Mutations in an antibody Fv directed at a HypC-family chaperone

The target was a HypC/HybG/HupF family hydrogenase formation chaperone from the TACK group of archaea. The site comprised its N-terminal loop, neighbouring strands and turns, and a helical region bearing both acidic and hydrophobic side chains.

Target sequence: MCWGVPGKVVKVEGYSAIVDFGGGSKREVLLVVDDVKEGDFVVVHAGAAIEKIGRDELEELMGYYVEMADDPETKERIKEVMKEWLER

Starting Fv: VH: EVQLVESGGGLIQPGGSLRLSCSASEFKLSSSSMTWVRQAPGKGLEWVSIIIPRGPPEYADSVKGRFSISRDDSRNTLYLQMNSLRAEDTAVYYCARRPRGSFKKKKEPLRDIWGQGTMVTVSS VL: QSALTQPPSASGSPGQSVTISCTGTRSIIPWLFIPSWYQQHPGKAPKLIISEFGIRQSGVPARFSGSKSGNRASLTVSGLQTEDEADYYCSSDALDEGAWVFGTGTKVTVL

The predicted pose of the binder on its target:
Amino acid sequence: MCWGVPGKVVKVEGYSAIVDFGGGSKREVLLVVDDVKEGDFVVVHAGAAIEKIGRDELEELMGYYVEMADDPETKERIKEVMKEWLER
Amino acid sequence: EVQLVESGGGLIQPGGSLRLSCSASEFKLSSSSMTWVRQAPGKGLEWVSIIIPRGPPEYADSVKGRFSISRDDSRNTLYLQMNSLRAEDTAVYYCARRPRGSFKKKKEPLRDIWGQGTMVTVSS
Amino acid sequence: QSALTQPPSASGSPGQSVTISCTGTRSIIPWLFIPSWYQQHPGKAPKLIISEFGIRQSGVPARFSGSKSGNRASLTVSGLQTEDEADYYCSSDALDEGAWVFGTGTKVTVL
Repeated sequence: MCWGVPGKVVKVEGYSAIVDFGGGSKREVLLVVDDVKEGDFVVVHAGAAIEKIGRDELEELMGYYVEMADDPETKERIKEVMKEWLER
Repeated sequence: EVQLVESGGGLIQPGGSLRLSCSASEFKLSSSSMTWVRQAPGKGLEWVSIIIPRGPPEYADSVKGRFSISRDDSRNTLYLQMNSLRAEDTAVYYCARRPRGSFKKKKEPLRDIWGQGTMVTVSS
Repeated sequence: QSALTQPPSASGSPGQSVTISCTGTRSIIPWLFIPSWYQQHPGKAPKLIISEFGIRQSGVPARFSGSKSGNRASLTVSGLQTEDEADYYCSSDALDEGAWVFGTGTKVTVL
């Protein structure tokens, strides 16, 4: 595991947040990074949001997931999730 | 050289307690994702616990409430305190640095490092 | 049950290819599922050989490769050699548990 899993912050609740990992896959994670707000993008590692990332970094990271998928359906799914996240 | 060395394993009776130590050389534990992984004889790998920078420790359900991971930054040493030991805790215990980069900071992942393991046997 | 399932064994003759599957459960997000792969020889600690995104670690031969489709990933060892006889584990973050999860393990035998 090198970078962790990207997600979009849906709601912040004290020291934790609900994070959307795409397609309605939401999980509660702990926040170990400061100033997390709804709509932020985070990288999750070991159940915790360890980094906030911007739009450009999200596109780059999701691009690696697209590149590594062997099948067109999975590639398209990743692109759909990324487009949905960036529209909000 | 960059390495991890575990110690503190041994034979203990059920219900006993034992503390494992893991000394790190040539890197800072406090800036790393550190974990304990165990392997019962003839069985697969089982994650036990993790501690990450600035985060609370996390535990596998099978050990939660009985085991405690901690770090002594001044000694650069990771610990696993094991209480209320059971026969099913019998295993080789590895400490390991879990590879982790920083995507935001463009830091490439550090390679994994494993200790040689220390054997814990829980038996009457 | 384990979040990552592997066949218990696989085998091949020297020079052949062996492919090991790793299948995630519902708690694994299929389009983000790209597990890492560990090799463990008898009596030794595990060693990371393929990190996420199919990246071979330093010193790992090119005959090792990783791939994925949905919640299923594969490790392929082409041109099998006797030293490849080992146990192999996939691993991933378990988002539901906030934890690191290992697959059930596959013993590879070189015939």

All structures, contacts and changes in binding described here were predicted by computation, and none was measured in the laboratory. Binder residues carry the prefix H: (heavy chain) or L: (light chain), and target residues carry none. Numbering is sequential along each chain and follows no antibody scheme.

1. The first round combined H:F103H, H:P109H and L:F53G. In CDR-H3, H:Phe103 lay against Trp3, Glu57, Glu60, Leu61 and Tyr64, and H:Pro109 against Cys2; L:Phe53 in CDR-L2 contacted Trp3, Tyr64 and Tyr65. In silico, affinity declined relative to the starting design, which was retained. H:His103 kept only Trp3 and Glu57, and the other two positions largely disengaged. Lost hydrophobic packing was the likely cause, although no single mutation could be blamed.

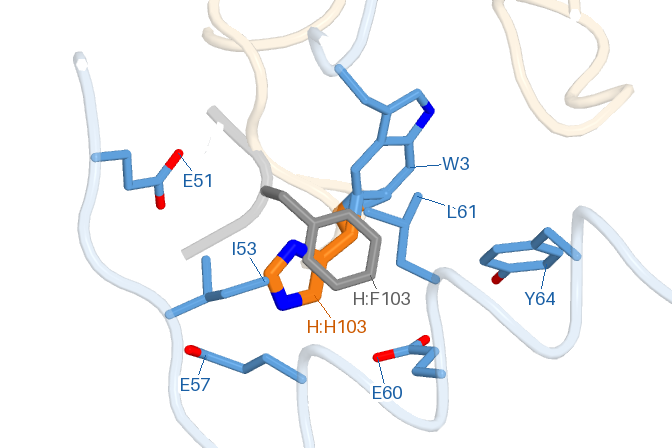
H:F103H near Trp3, Glu57, Glu60, Leu61 and Tyr64, with the old side chain gray, the new one orange and target residues blue. The close-ups each come from a single predicted structure, whose polar contacts are dashed; the text goes by what most predictions agree on, which may be fewer bonds.

2. L:I29A and L:W31F altered CDR-L1. L:Ile29 touched Phe21 and Ser25, while L:Trp31 hydrogen-bonded to the Phe21 backbone and contacted Gly22, Gly23, Arg77, Ile78 and Val81. Predicted binding was about the same as for the starting design, and neither mutation was kept. L:Ala29 had no stable contact and L:Phe31 retained Arg77 and Ile78, while L:Leu32 exchanged Val5 for Met62. The lost contacts appeared dispensable in this pose.

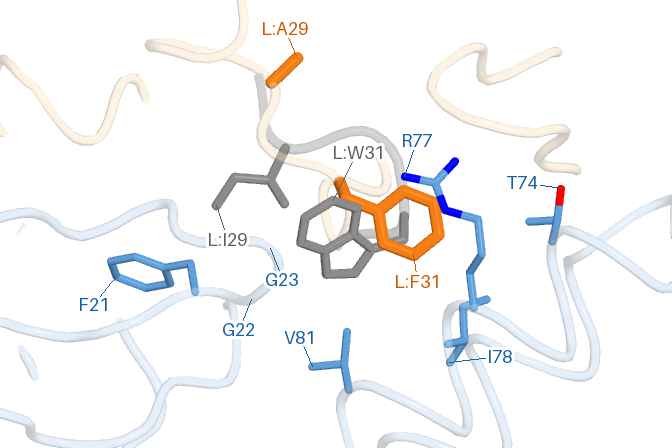
L:W31F and L:I29A with Phe21, Arg77, Ile78 and Val81.

3. L:I29W replaced the isoleucine beside Phe21 and Ser25, and L:G98A a CDR-L3 glycine that grazed Ala46 and Gly47. The variant was modelled as about as good a binder as the starting design, which stayed in place. The pose shifted, with L:Trp29 reaching Val5, Pro6, Phe21 and Tyr65. Heavy-chain losses at His45, Glu51 and Glu57 may have offset this gain.

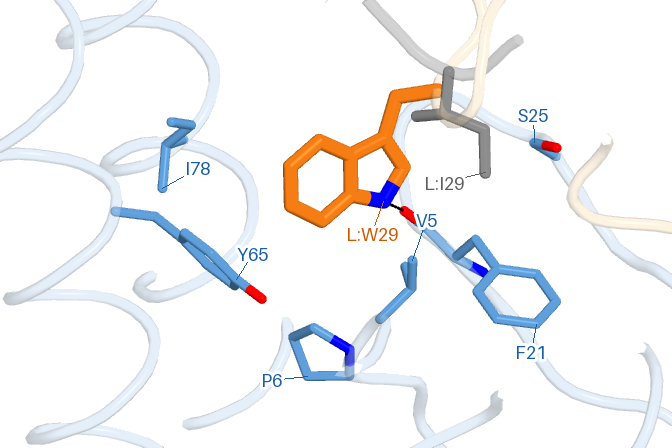
L:I29W with Val5, Pro6, Phe21 and Tyr65.

4. H:F103Y added a hydroxyl to the ring lying between Trp3 and the helix around Leu61, and L:D93S shortened a CDR-L3 residue loosely adjoining His45 and Ala46. Computed affinity fell below that of the starting design, and the pair was discarded. H:Tyr103 contacted only Leu61, L:Ser93 remained marginal, and neighbouring CDR-H3 residues lost contacts with His45, Ile50 and Glu51. As in round 1, a more polar ring may have unseated the loop.

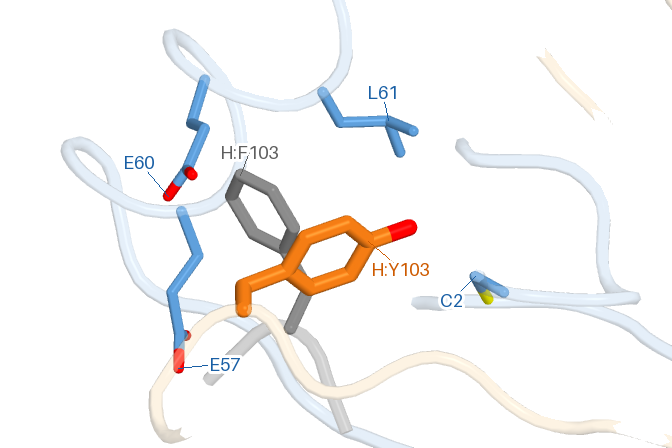
H:F103Y with Glu57, Glu60 and Leu61, the old binder superposed on the new pose.

5. H:K106Y replaced a CDR-H3 lysine salt-bridged to Glu60, and L:L32V a CDR-L1 leucine resting on Val5, Pro6, Phe21 and Tyr65. The variant was predicted to be a weaker binder than the starting design and was dropped. H:Tyr106 found no lasting partner, although H:Lys107 took over the salt bridge. L:Val32 no longer reached Pro6 or Phe21, which plausibly contributed.

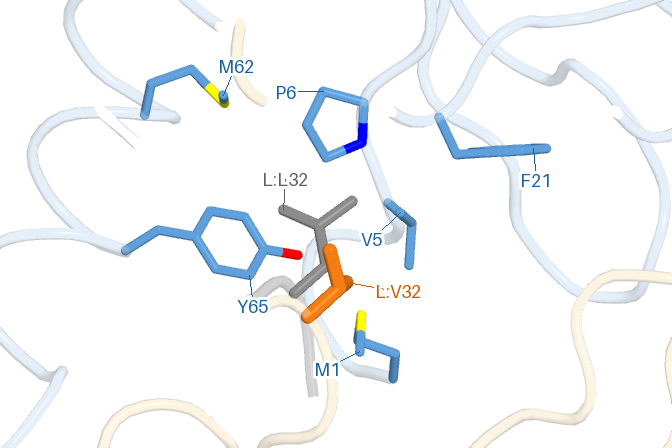
L:L32V with Val5, Pro6, Phe21 and Tyr65.

6. H:K107F, L:D93E and L:G98V changed residues in glancing contact with Trp3, the His45 region and Ala46–Gly47, respectively. The model made this a worse binder than the starting design, and it was set aside. H:Phe107 packed against Trp3 and Tyr64, L:Glu93 hydrogen-bonded to His45 and the Ala46 backbone, and L:Val98 had no stable contact. These changes, mostly gains, did not explain the decline.

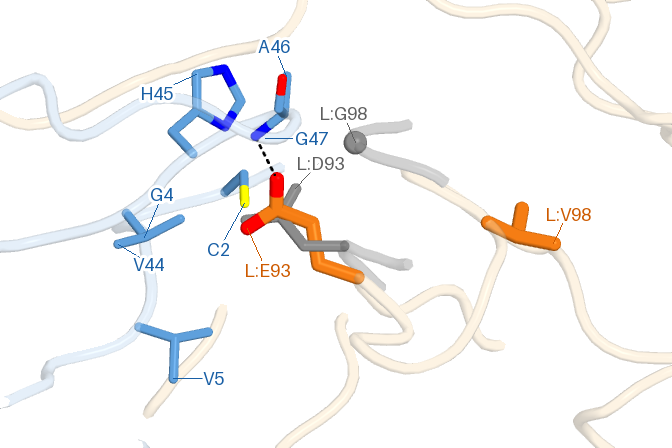
L:D93E and L:G98V with His45, Ala46 and Gly47.

7. H:S33D, H:K107I and H:P109T replaced a CDR-H1 serine hydrogen-bonded to His45, the lysine near Trp3 and the proline on Cys2. In silico, affinity was on par with the starting design, which was kept. H:Asp33 preserved the hydrogen bond, whereas H:Ile107 and H:Thr109 made little or no contact. New light-chain contacts with Met1 and His45 may have compensated.

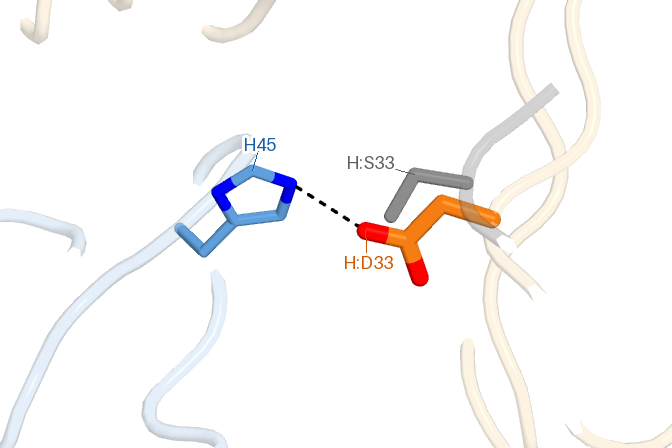
H:S33D beside His45.

8. L:F53V removed the ring contacting Trp3, Tyr64 and Tyr65, and L:L95I altered a CDR-L3 leucine on Phe21. Modelled binding differed little from that of the starting design, and the mutations were not adopted. L:Val53 only brushed Met68, while L:Ile95 held Phe21 and added Arg27. Either the ring mattered little in this pose or the added packing balanced its loss.

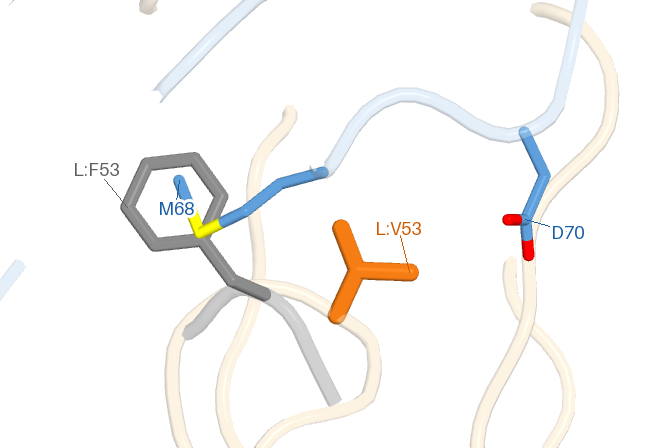
L:F53V with Met68 and Asp70, the old binder superposed on the new pose.

9. L:I34R and L:S36R placed arginines in CDR-L1, where L:Ile34 lay on Tyr65 and Met68 and L:Ser36 skimmed Met1. The variant was predicted to be a better binder than the starting design and became the best design so far. L:Arg34 made only faint contacts and L:Arg36 none that persisted. Elsewhere, H:Lys107 and H:Pro109 engaged Trp3 as L:Phe53 left it, and H:Arg98 reached Ala46. The benefit therefore seemed indirect and could not be assigned to either arginine.

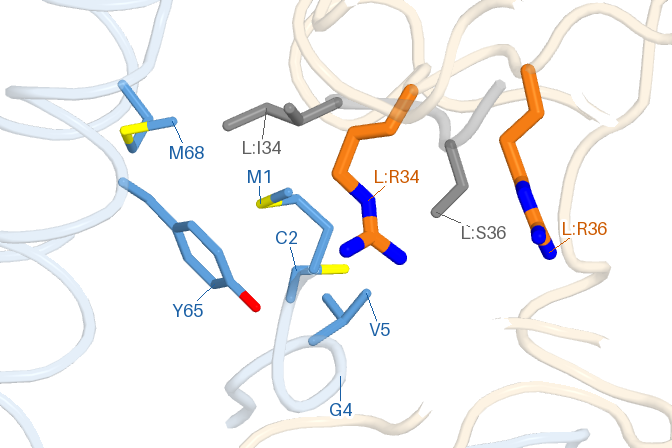
L:I34R and L:S36R with Met1, Cys2, Val5, Tyr65 and Met68.

10. H:I52Y enlarged a CDR-H2 residue that grazed Ala46 and Ala48, and L:W31F replaced the indole against Phe21, Arg77, Ile78 and Val81. Computed affinity dropped sharply relative to the best design so far, and both were rejected. H:Tyr52 packed against Leu30, Val32 and Ala48, and L:Phe31 moved toward Val5, Pro6 and Tyr65. The hydrogen bonds from H:Ser33 to His45 and H:Arg54 to Val32 disappeared. Because L:W31F had been tolerated in round 2, albeit in another background, the bulky tyrosine was the likelier cause.

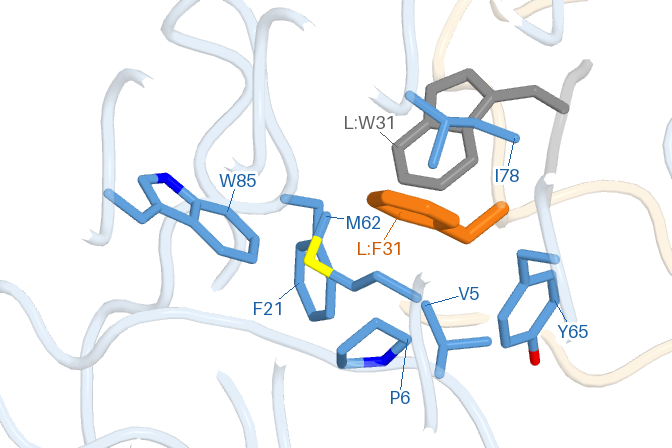
L:W31F with Val5, Pro6, Met62, Tyr65 and Ile78, the old binder superposed on the new pose.

11. This round combined H:S33T, H:S102Q and H:K104P. H:Ser33 hydrogen-bonded to His45 and H:Ser102 to Glu51, while H:Lys104 bonded to Glu51 and Lys52 and paired with Glu57. The variant was predicted to be a much weaker binder than the best design so far and was discarded. H:Thr33 retained His45, but H:Gln102 and H:Pro104 lost their partners, and the H:Lys106–Glu60 salt bridge broke. Proline, lacking both a backbone NH and a charge, probably suited this acidic patch poorly.

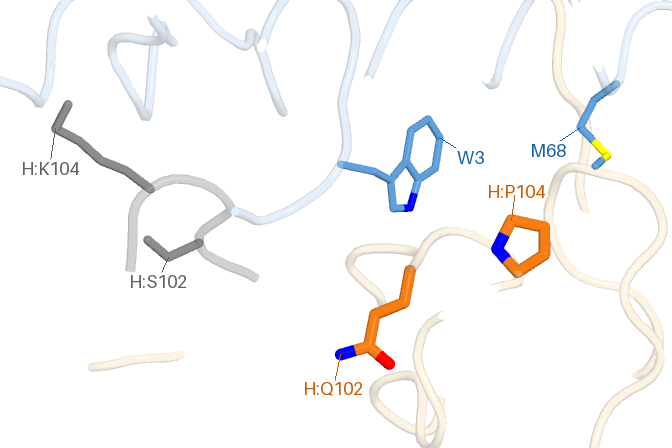
H:K104P and H:S102Q with Trp3 and Met68, the old binder superposed on the new pose.

12. H:I52T, H:K107R and H:P109E changed the isoleucine near Ala46 and Ala48, a lysine whose backbone bonded to Trp3, and the proline against Met1, Cys2 and Trp3. The variant was modelled as a worse binder than the best design so far and was not retained. None of the new residues engaged firmly, and the H:Ser33–His45 and H:Lys104–Glu57 interactions were lost despite new backbone bonds elsewhere. Glutamate may have been a poor match for the nonpolar N-terminal side chains.

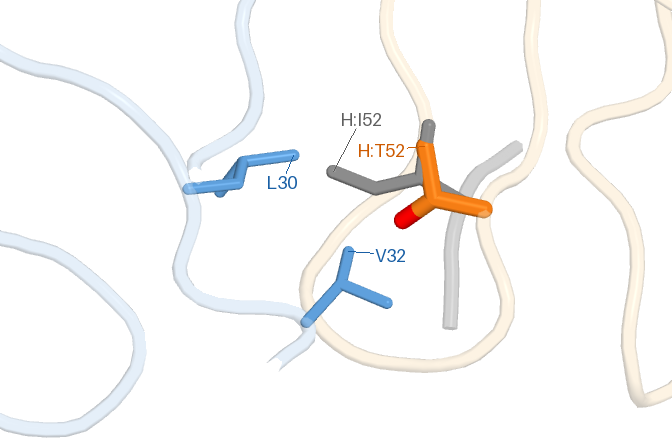
H:I52T with Leu30 and Val32, the old binder superposed on the new pose.

13. H:R100Y replaced a CDR-H3 arginine lying on His45 and Ile50, and L:F33L a CDR-L1 residue with no stable target contact. In silico, affinity improved over the best design so far, and both mutations were carried forward. H:Tyr100 kept the same partners and L:Leu33 lightly touched Cys2 and Val5, while H:Arg54 lost its salt bridge to Asp34. An aromatic ring may have suited His45 and Ile50 better than a flexible cation, although the mutations were not tested separately.

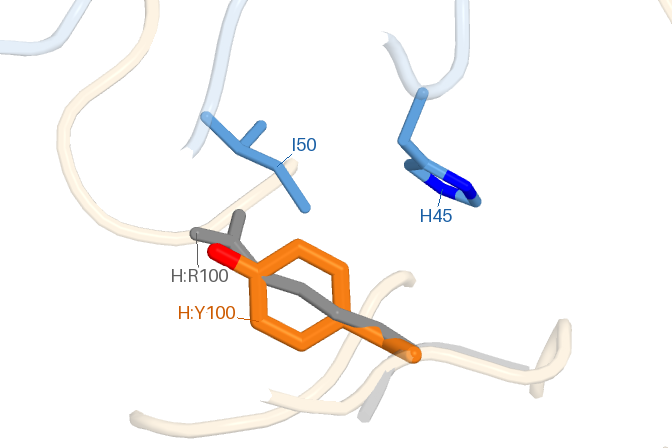
H:R100Y with His45 and Ile50.

14. H:F103T and H:E108T both lay in CDR-H3, where H:Phe103 contacted Trp3, Glu57, Glu60 and Leu61, and H:Glu108 touched Trp3. Predicted binding was far weaker than for the best design so far, which stood. H:Thr103 merely grazed Met1, H:Thr108 disengaged, and the backbone bond from H:Lys104 to Glu51 was lost. A small, branched residue probably could not fill the space left by phenylalanine, consistent with the sensitivity suggested by rounds 1 and 4.

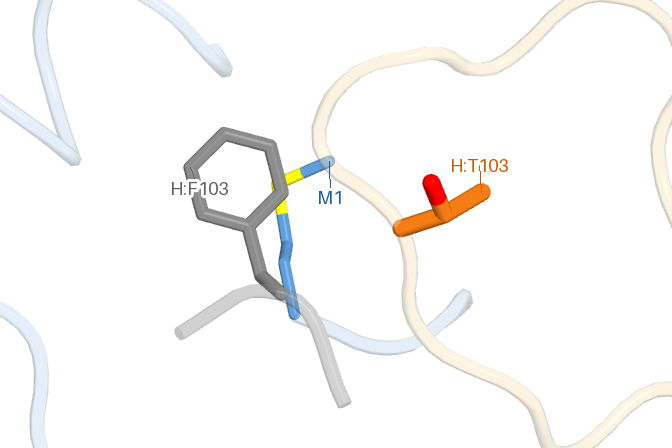
H:F103T with Met1, the old binder superposed on the new pose.

15. H:I50P, H:S102V and L:L32M replaced a CDR-H2 isoleucine bordering Ala46, the serine bonded to Glu51 and the leucine on Tyr65 and Ile78. The variant was computed to be a far worse binder than the best design so far and was dropped. H:Pro50 had no stable contact, and L:Met32 kept only Tyr65. H:Val102 touched Glu51 without bonding, and the adjacent backbone bonds to Glu51 vanished. As in round 11, disruption of this polar network was a plausible cause.

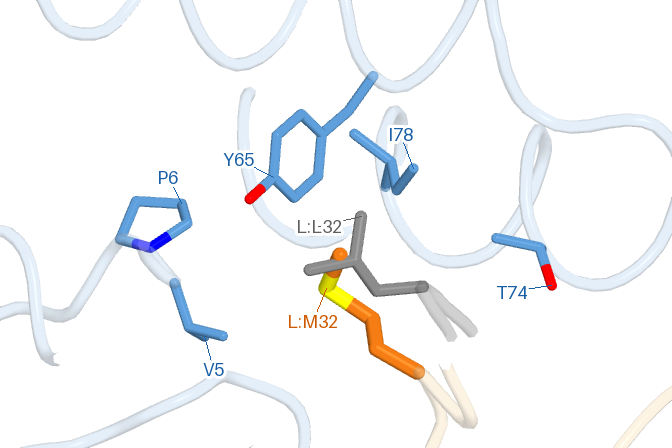
L:L32M with Val5, Pro6, Tyr65 and Ile78.

16. H:P99N, L:R34D and L:W100Y were made together. H:Pro99 in CDR-H3 skimmed Cys2 and His45, L:Arg34 by now formed salt bridges with Asp70 and Asp71, and L:Trp100 in CDR-L3 had no persistent contact. Computed affinity rose above that of the best design so far, and all three were kept. L:Asp34 paired with Arg77 and hydrogen-bonded to Thr74, despite lying near the like-charged Asp71. H:Asn99 and L:Tyr100 made little or no contact. The aspartate offered the most visible explanation, though an unproven one; with acidic and basic partners nearby, either charge could apparently be accommodated.

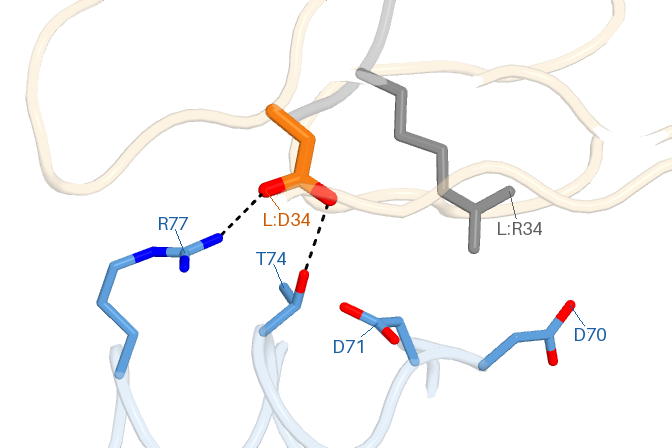
L:R34D with Asp70, Asp71, Thr74 and Arg77.

17. H:I52F and H:G101R enlarged the isoleucine loosely adjoining His45, Ala46, Ala48 and Ile50 and a CDR-H3 glycine near Trp3. The variant was predicted to bind much more weakly than the best design so far and was rejected. H:Phe52 packed against Leu30, Ala46 and Ala48, H:Arg101 gained nothing, and the H:Lys104–Glu57 salt bridge was lost. Added bulk at either position may have displaced neighbouring contacts.

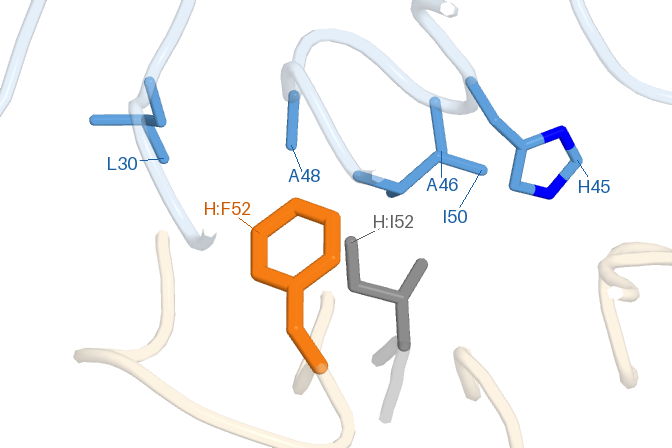
H:I52F with Leu30, His45, Ala46, Ala48 and Ile50.

18. H:I52F, at the same lightly engaged position, was paired with L:F53V, whose original ring now lay on Cys2, Tyr65 and Ile78. The variant was modelled as a far worse binder than the best design so far and was not kept. The pose shifted: H:Phe52 met Val32 and Ala48, L:Val53 lost contact, and H:Ser33 released His45. Every aromatic tried in place of H:Ile52 accompanied a large decline, suggesting crowding. L:F53V, tolerated in round 8, may also have become costly once the ring had new partners.

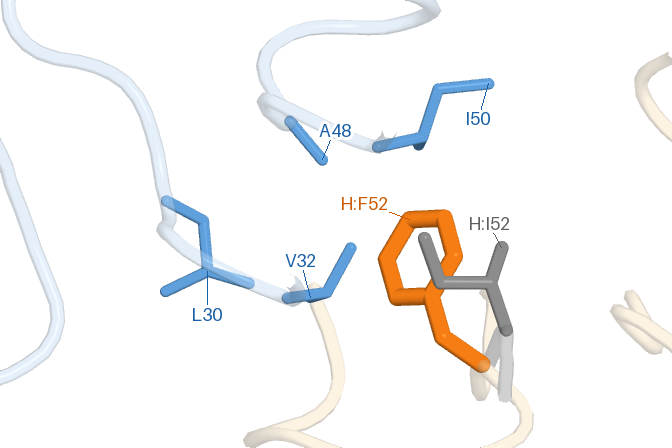
H:I52F with Leu30, Val32, Ala48 and Ile50, the old binder superposed on the new pose.

The best design overall came from round 16 and was predicted to bind far better than the starting Fv. It differed from the start by H:P99N, H:R100Y, L:F33L, L:I34D, L:S36R and L:W100Y.

Final Fv: VH: EVQLVESGGGLIQPGGSLRLSCSASEFKLSSSSMTWVRQAPGKGLEWVSIIIPRGPPEYADSVKGRFSISRDDSRNTLYLQMNSLRAEDTAVYYCARRNYGSFKKKKEPLRDIWGQGTMVTVSS VL: QSALTQPPSASGSPGQSVTISCTGTRSIIPWLLDPRWYQQHPGKAPKLIISEFGIRQSGVPARFSGSKSGNRASLTVSGLQTEDEADYYCSSDALDEGAYVFGTGTKVTVL

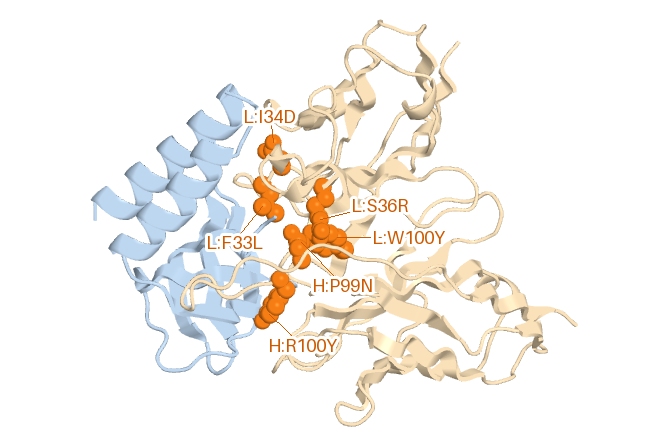
The final complex, with the target pale blue, the binder pale orange and side chains that differ from the start as orange spheres.

Overall, the predictions favored a CDR-H3 that combined hydrophobic packing with polar bonds to the acidic surface. H:Phe103 lay against Trp3 and Leu61, the small hydroxyl side chain of H:Ser102 and the adjacent backbone bonded to Glu51, and H:Lys104 and H:Lys106 paired with Glu57 and Glu60. H:Pro109 covered the N-terminal residues. His45 was best served by a small hydrogen-bonding partner, H:Ser33, together with an aromatic ring, H:Tyr100.

In the light chain, the predictions favored hydrophobic residues at L:Trp31, L:Leu32, L:Leu33 and L:Phe53, spanning the surface from Val5 and Pro6 to Tyr65, Arg77 and Ile78, and a charged residue with a counter-charge in reach, as with L:Asp34 and Arg77. They disfavored variants that put an aromatic ring in place of H:Ile52, made H:Phe103 smaller or more polar, replaced L:Leu32, or removed the hydrogen-bond donors facing Glu51. These preferences were inferred from mutations made in groups, and they suggested avoiding added bulk wherever it cost the existing bonds to His45, Glu51 or Glu57.